Engineer: Two sequences frame this discussion. The first is the target, the chromosomal replication initiator protein DnaA from Anaerotignum sp., possibly just one domain of it: MTASKRSNNIAYPRQIAMYLSRQMLDLSLPKLGEHFGGRDHTTIIHGINKIQENLKTDKNLQNVIFELENRIKGE
The second is the binder we start from, a nanobody of 116 residues: QVQLVESGGGLVQPRGSLRLSCAASGFTYKPLLMSWYRQAPGKEREMVSTIFILLGSTNYSDSVKGRFTISRDNAKNTVYLHMNSLKPEDTAVYYCNAVSLRISPWGQGTQVTVSS

The predicted pose of the binder on its target:
């Protein structure tokens, strides 16, 4: 079952938010920890790394990130 | 002018409910994150809830999970905090924060007081 196809759900939405916040907004790890209810940097780093690894091979994730980056930039 | 305007605070009895609103205006770039924080007297500001605006994913502090719900209305550039089952411990000034490409402004805060 592909939830993203059936309900427009996007895989890893919390991790995508961490990733984009770090990459595009240059938020520090402490600031990211504040926004995501987690307190330690390990959870944030793991979430970001998961997105970075999956971006190497997951075409759908690549397209999602590209679209979100454009919407954040106002395109 | 970039503005975040909070509203909906007030005095409420225990186990009562309130809805806070945070209306955003003037942003050149749409915020990525919008959050509610709170600060009780003598305590540090703490995160309550965050929403990733474009995807709608949410995060909550452990102290409010199951009782509070953050939601968005992108057409109105407004974020809500639906607070249920309120406790005296929820008494605080609640602040809205938004993070975008250039700025991370804060609202002025709205007081929530839960009577004992």
């Amino acid at each position: 079952m592909t939830a993203s196809k059936r309900s427009n759900n996007i895989a890893y939405p919390r991790q995508i938010a961490m990733y984009l916040s770090r990459q595009m907004l240059d938020l520090s790890l402490p600031k990211l920890g504040e926004h995501f209810g987690g307190r330690d940097h390990t959870t944030i780093i793991h979430g970001i790394n998961k997105i970075q690894e999956n971006l190497k091979t997951d075409k759908n994730l690549q397209n999602v990130i590209f679209e979100l980056e454009n919407r954040i930039k106002g395109e | 002018q970039v503005q975040l305007v909070e509203s909906g605070g007030g005095l409420v009895q225990p186990r009562g409910s309130l809805r806070l609103s945070c209306a955003a205006s003037g942003f050149t770039y749409k915020p990525l994150l919008m959050s509610w924080y709170r600060q009780a007297p003598g305590k540090e500001r703490e995160m309550v809830s965050t929403i990733f605006i474009l995807l709608g994913s949410t995060n909550y502090s452990d102290s409010v999970k199951g009782r509070f719900t953050i939601s968005r209305d992108n057409a109105k550039n407004t974020v809500y905090l639906h607070m249920n089952s309120l406790k005296p411990e929820d008494t605080a000034v609640y602040y809205c924060n938004a993070v975008s490409l250039r700025i991370s402004p804060w609202g002025q805060g709205t007081q929530v007081t839960v009577s004992s």
Where on the target does the binder sit?

Analyst: On a mostly helical surface. The target's helices contribute P13, R14, I16, A17, L20, S21, M24, L25, K31, E34, H35, F36, L68, R71, I72 and K73, and its loops add I10, L27 and G37. DnaA is the protein that starts chromosome replication in bacteria. Numbers simply count along each chain as shown, not by an antibody scheme.

Engineer: What does the starting binder do there?

Analyst: In CDR1, L32 lies against target L20, S21, L25 and I72, while S35 hydrogen-bonds to target H35. In CDR2, L54 and L55 cover a greasy patch that includes target I16, L68 and I72, and T50's side chain hydrogen-bonds to the backbone of H35. In CDR3, V99 and L101 meet target L25, L27, M24, I72 and K73. The framework residue R45 forms a salt bridge with target E34 but also sits near K31, a like charge. Both the structures and the verdicts on whether binding rises, falls or holds are computed, not measured.

Engineer: The first candidate is L32I, in CDR1. How does it fare?

Analyst: Predicted binding is much stronger, so I32 enters the template. The contacts explain this only partly: I32 keeps target L25 and I72 but gives up L20 and S21. Elsewhere, binder R45 no longer sits close to target K31, and easing that repulsion may help.

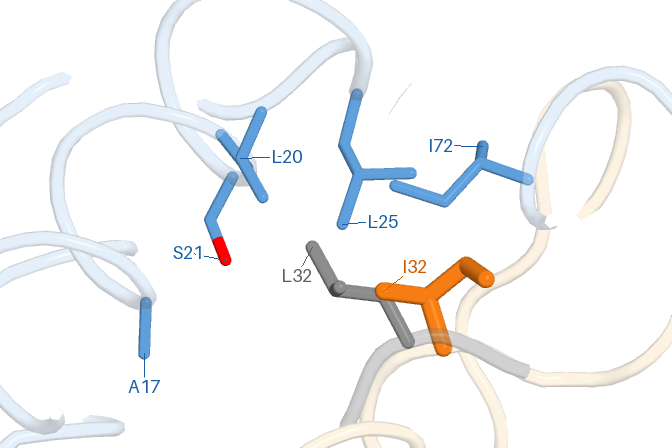
Close-up of L32I, with the old side chain in gray, the new one in orange and target residues A17, L20, S21, L25 and I72 in blue. The close-ups each come from a single predicted structure, whose polar contacts are dashed; the text follows the consensus of the predictions, so the two can differ.

Engineer: Next is Y29L, also in CDR1.

Analyst: It is predicted to be tolerated, with no real change, and the template stays as it is. Y29 rests against target K73, whereas L29 has no lasting contact with the target. The likely reading is that the contact with K73 contributes little.

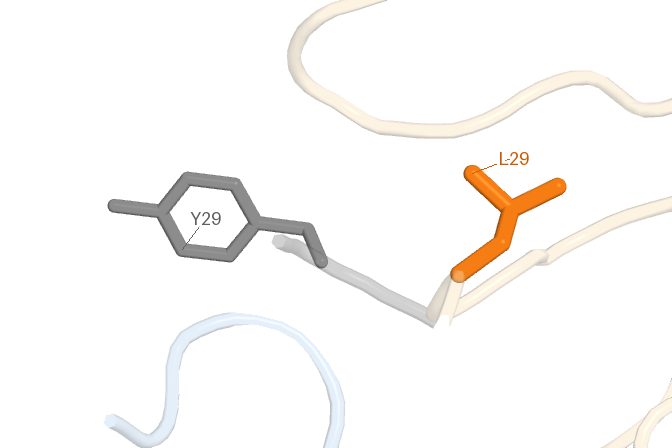
Close-up of Y29L, with the old binder laid onto the new pose and no target residue near enough to be drawn.

Engineer: Now a pair in CDR2, L55V with S57K.

Analyst: Together they are predicted to be severely damaging, and the template is kept. L55 touches target P13, I16 and L68; V55 touches E67 and L68 instead. S57 only grazes P13 and A17, and K57 only grazes N60 and V64. The whole binder is modelled in a different pose. Valine is smaller than leucine and may fill the greasy patch less well, but the pair doesn't show which substitution is responsible.

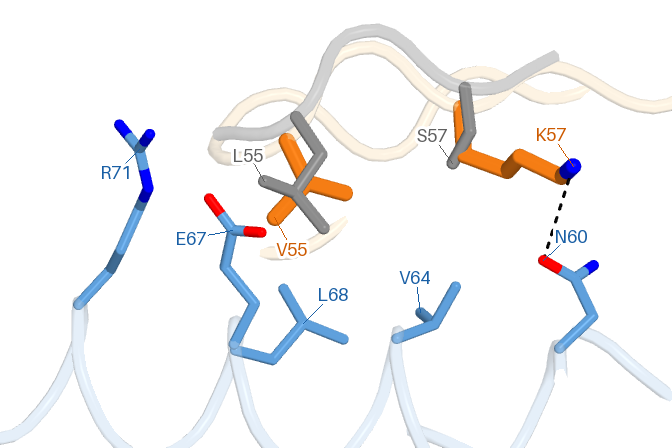
Close-up of L55V and S57K, with the old binder laid onto the new pose and target residues N60, V64, E67, L68 and R71 drawn.

Engineer: Another CDR2 pair: L54F and N59S.

Analyst: The modelled interaction gets much weaker, so neither is carried forward. In the template, L54 covers target L68, R71 and I72, while N59 hydrogen-bonds to R14 and lies against H35 and F36. The candidate's placement is too uncertain to say what replaces those contacts. Serine is shorter than asparagine and may not reach as far, but the blame can't be divided between the two.

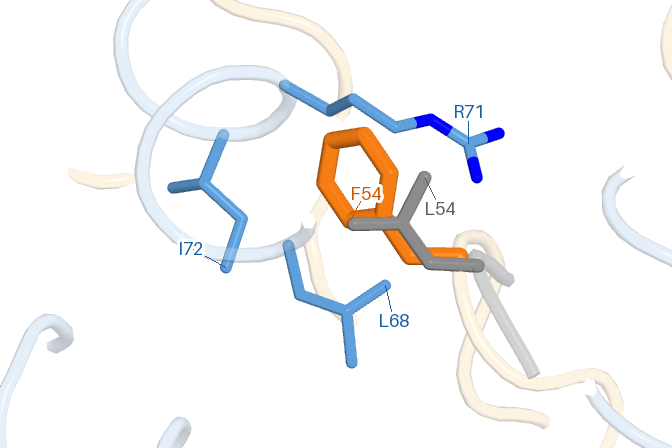
Close-up of L54F, with the variant laid onto the earlier design's pose and target residues L68, R71 and I72 drawn.

Engineer: S57G in CDR2, combined with S100T in CDR3?

Analyst: This pair is predicted to bind much worse, and the template stands. Both serines make only slight contact in the template, S57 with target P13 and A17, S100 with target L25. The new pose can't be trusted, so the contacts don't explain so large a drop. Glycine's extra flexibility could loosen the loop, though that is only a possibility.

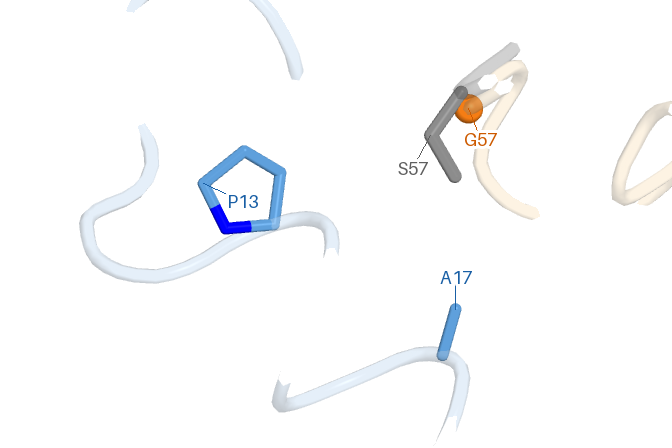
Close-up of S57G, with the variant laid onto the earlier design's pose and target residues P13 and A17 drawn.

Engineer: Then L33F, in CDR1.

Analyst: Predicted binding is weaker, and L33 stays. F33 actually touches more of the target: S21 and F36 as well as the L25 and H35 that L33 already meets. But binder T50 loses its hydrogen bond to H35. The bulkier ring probably crowds this spot, so added contact doesn't pay for the lost bond.

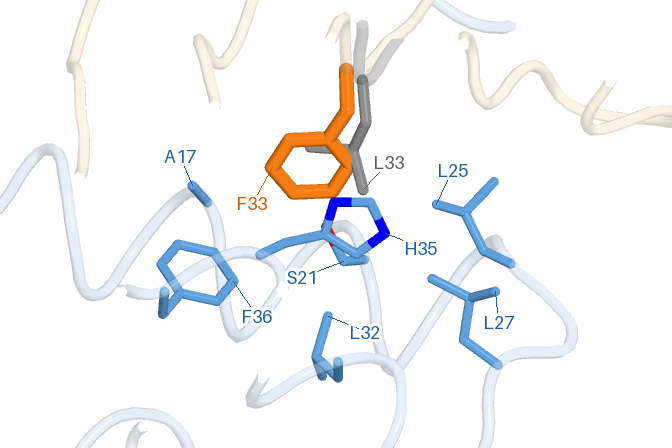
Close-up of L33F, with target residues A17, S21, L25, L27, L32, H35 and F36 drawn.

Engineer: S35P in CDR1, with S100T in CDR3 again.

Analyst: The pair is predicted to be harmless, leaving binding about level and the template unchanged. S35 hydrogen-bonds to target H35; P35 can only lie against it. T100 brushes target L25 just as S100 does. Binder L55 gains A17 while Y29 loses K73, so small gains and losses may cancel. Since S100T is tolerated here, S57G becomes the likelier culprit in the earlier pair.

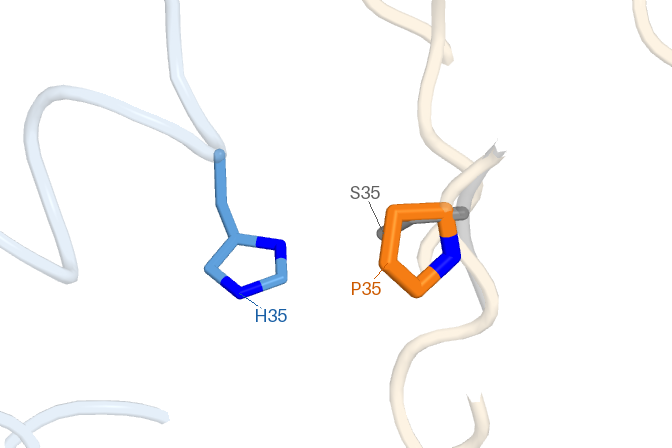
Close-up of S35P, with target residue H35 drawn.

Engineer: L55F in CDR2, together with S100D in CDR3?

Analyst: The modelled interaction is much weaker, and the template holds. L55 sits against target P13, I16 and L68, and S100 grazes L25. No reliable placement emerges for F55 or D100. Phenylalanine may be too bulky for the patch, and a charged aspartate is a poor match for greasy L25; the two effects are not separated.

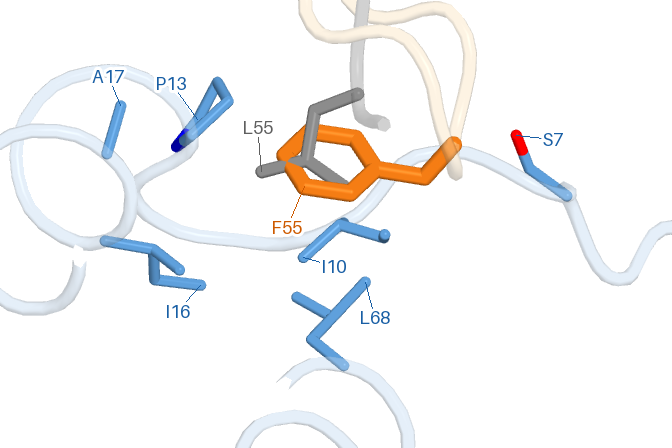
Close-up of L55F, with target residues S7, I10, P13, I16, A17 and L68 drawn.

Engineer: Y29L returns, now alongside N59L in CDR2.

Analyst: Together they are predicted to be severely harmful, and the template is unchanged. Y29L alone is tolerated, so suspicion falls on N59L. N59 hydrogen-bonds to target R14 and lies against H35 and F36. Leucine's side chain can't hydrogen-bond, which may be the cost, although the candidate's uncertain pose doesn't show it directly.

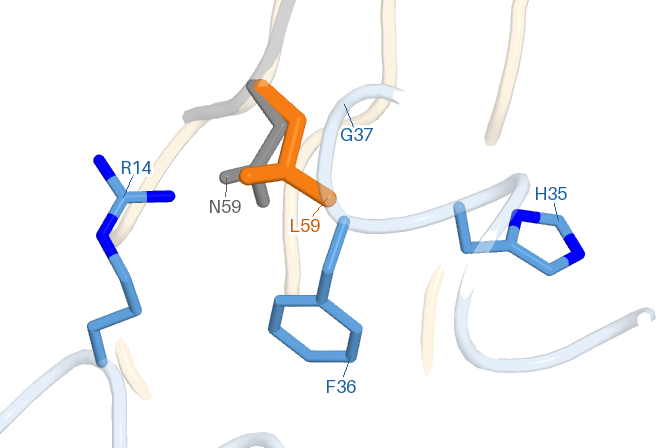
Close-up of N59L, with the variant laid onto the earlier design's pose and target residues R14, H35, F36 and G37 drawn.

Engineer: On to CDR3 and V99E.

Analyst: Predicted binding is stronger, and E99 joins I32 in the template. V99 lies against target L25 and L27. E99 keeps both and adds H35, including a hydrogen bond. Elsewhere, binder Y37 gains a hydrogen bond to K31 and N59 gains one to R39. A polar, acidic side chain seems to suit the neighborhood of H35 better than a purely greasy one.

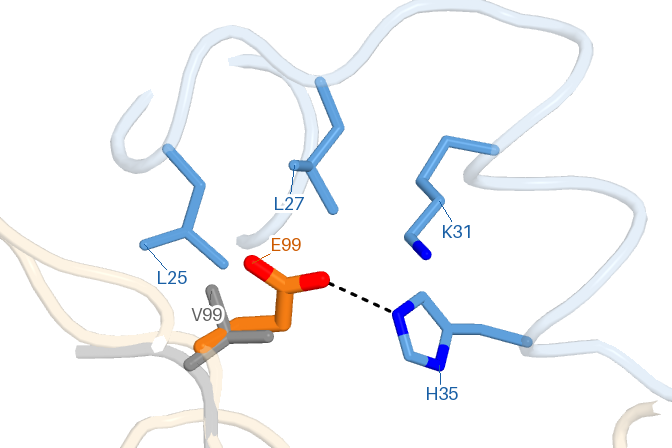
Close-up of V99E, with target residues L25, L27, K31 and H35 drawn.

Engineer: With E99 in place, what about K30L in CDR1?

Analyst: It is predicted to be very damaging, so K30 is kept. K30 only skims target E75, and L30 has no stable contact at all. Other binder residues suffer too: L33 loses L25, Y37 loses its hydrogen bond to K31, and M47 loses H35. Losing a positive charge near the acidic E75 may matter, but such a slight contact hardly accounts for the whole drop.

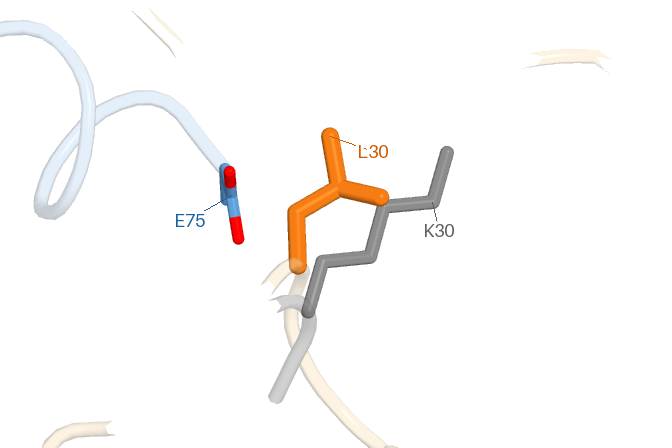
Close-up of K30L, with the old binder laid onto the new pose and target residue E75 drawn.

Engineer: T58K, in CDR2.

Analyst: The effect is neutral: predicted binding holds level and the template doesn't change. T58 makes slight contact with target R14, and K58 hydrogen-bonds to R14 through its own backbone. Because that bond doesn't use the lysine side chain, it is no surprise that the swap matters little.

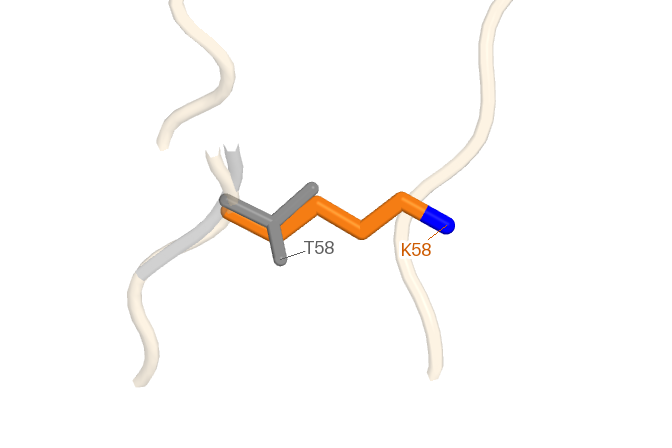
Close-up of T58K, with no target residue near enough to be drawn.

Engineer: S57V in CDR2, paired with N97R in CDR3?

Analyst: The pair is predicted to be advantageous, and both substitutions enter the template. S57 only grazes target P13, R14 and A17; V57 sits firmly against all three and adds F36. N97 brushes H35, while R97 ends up near K31, a like charge. Binder L55 regains A17, N59 regains H35 and L101 regains K73, although Y37 loses K31 and E34 and N59 loses R39. Valine's greasy contacts are the more plausible source of the gain, but the two are never tested apart.

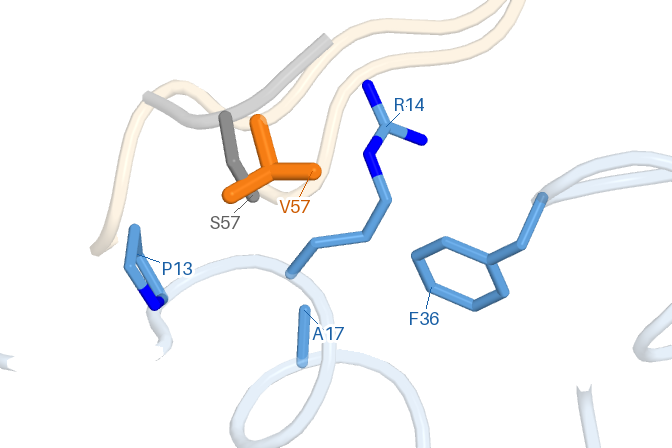
Close-up of S57V, with target residues P13, R14, A17 and F36 drawn.

Engineer: With V57 and R97 now in the template, T50Y in CDR2.

Analyst: It is predicted to bind much worse, so T50 remains. T50 hydrogen-bonds to target H35 and lies against it. Y50's side chain instead hydrogen-bonds to the backbone of I10 and touches P13, with the binder in a different pose. Tyrosine is far larger than threonine and probably doesn't fit the original spot.

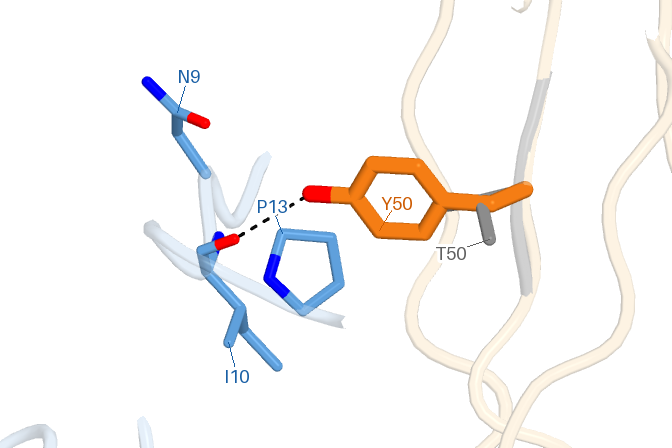
Close-up of T50Y, with the old binder laid onto the new pose and target residues N9, I10 and P13 drawn.

Engineer: L101P in CDR3?

Analyst: Predicted binding is essentially unchanged, and the template keeps L101. L101 touches target M24, I72 and K73, while P101 keeps only I72. In exchange, K30 forms a backbone-to-backbone hydrogen bond with I72, I32 reaches M24, and Y37 hydrogen-bonds to K31; L55 loses A17. The gains may offset the losses.

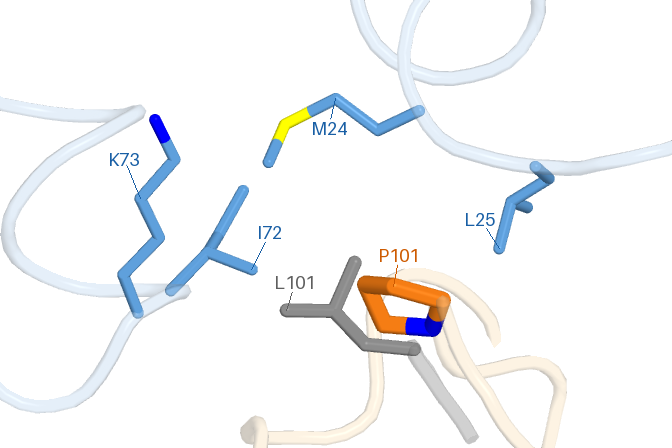
Close-up of L101P, with target residues M24, L25, I72 and K73 drawn.

Engineer: The same kind of swap in CDR2: L55P.

Analyst: Here the modelled interaction becomes much weaker, and L55 stays. L55 covers target P13, I16, A17 and L68; P55 holds none of them steadily, and neighboring L54 loses I72. K30 and I32 make the same new contacts with I72 and M24 as in L101P, but they don't rescue this candidate. Proline is probably too small and rigid to replace leucine's greasy reach.

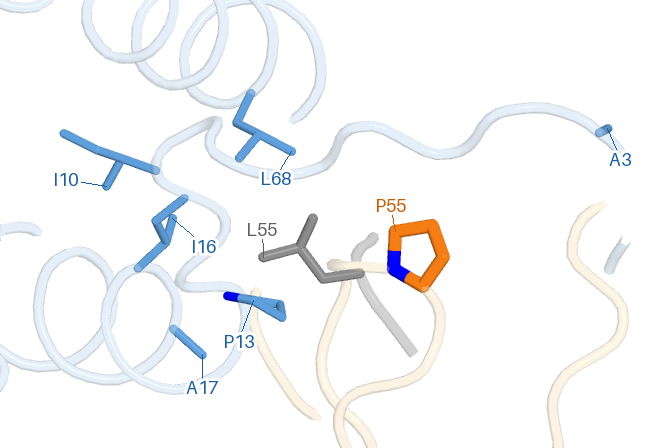
Close-up of L55P, with target residues A3, I10, P13, I16, A17 and L68 drawn.

Engineer: N59F, on its own this time.

Analyst: It is predicted to be highly damaging, and N59 is retained. N59 lies against target H35 and F36, whereas F59 meets P13 and the pose shifts. T50 loses its hydrogen bond to H35, and both L55 and V57 lose A17. The large aromatic ring likely pushes the loop out of place.

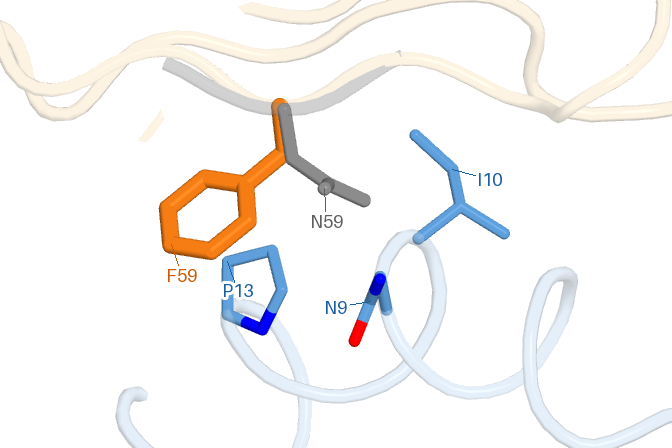
Close-up of N59F, with the old binder laid onto the new pose and target residues N9, I10 and P13 drawn.

Engineer: I53V, in the same loop?

Analyst: It is predicted to be tolerated, with binding level and the template as before. Neither I53 nor V53 holds a lasting contact with the target, and the two side chains are similar, so little change is expected.

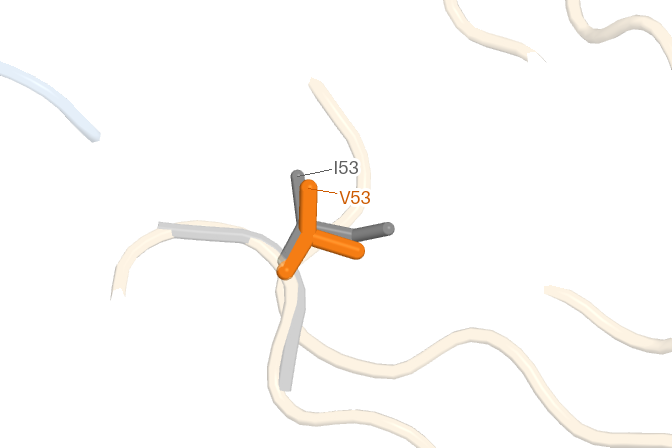
Close-up of I53V, with no target residue near enough to be drawn.

Engineer: And T50Y once more, combined with L54A.

Analyst: Predicted binding is much weaker, and the template is unchanged. T50 hydrogen-bonds to target H35, and L54 covers L68, R71 and I72; the candidate's own pose is too uncertain to read. T50Y alone is already very damaging, so this says little about L54A, though alanine would offer less greasy surface.

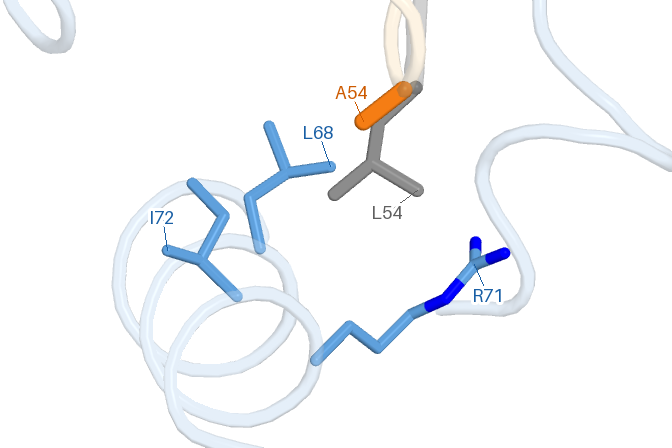
Close-up of L54A, with the variant laid onto the earlier design's pose and target residues L68, R71 and I72 drawn.

Engineer: Which design comes out best overall?

Analyst: The current template: the starting binder plus L32I, S57V, N97R and V99E. Its predicted binding is much stronger than the start's, and its interface is modelled with confidence. Its sequence is: QVQLVESGGGLVQPRGSLRLSCAASGFTYKPILMSWYRQAPGKEREMVSTIFILLGVTNYSDSVKGRFTISRDNAKNTVYLHMNSLKPEDTAVYYCRAESLRISPWGQGTQVTVSS

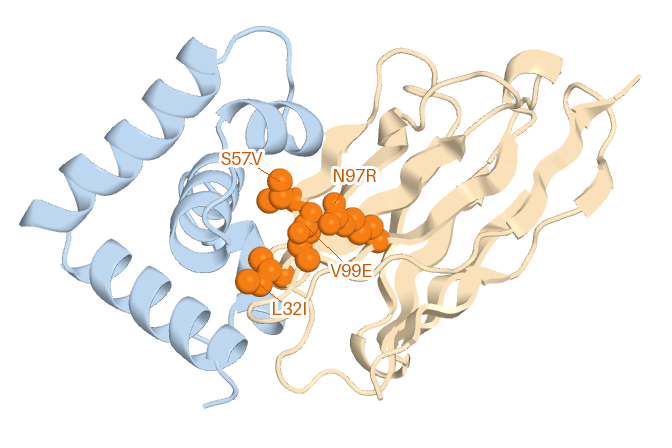
The whole final complex, with the target in pale blue, the binder in pale orange and the side chains that differ from the start as orange spheres.

Engineer: So what does this target want from a binder?

Analyst: The predictions favor a greasy CDR2 centered on L55, which covers target P13, I16, A17 and L68. Valine, phenylalanine and proline there all go with large losses, though only proline is tested alone. L54 covers L68, R71 and I72 and looks worth keeping, but its own substitutions always come with another. At 57, valine is favored against P13, R14, A17 and F36, with the caveat that it arrives with N97R.

Around target H35, the predictions favor compact or polar side chains. T50 should stay small and able to hydrogen-bond, since tyrosine fails alone and in a pair. N59 should stay asparagine: phenylalanine fails alone, and serine and leucine fail in pairs. L33 is better than phenylalanine. E99 is favored over valine, although in the final model its steady contact is with L25 rather than H35.

In CDR1, I32 is favored against L25 and I72, and K30 is worth keeping even though its contacts don't fully say why. Positions 29, 53, 58 and 101 tolerate the single changes tried, and 35 accepts proline alongside S100T, so these are gentler places to vary. What to avoid is bulky aromatics at 33, 50 and 59, and anything that strips leucine from 55.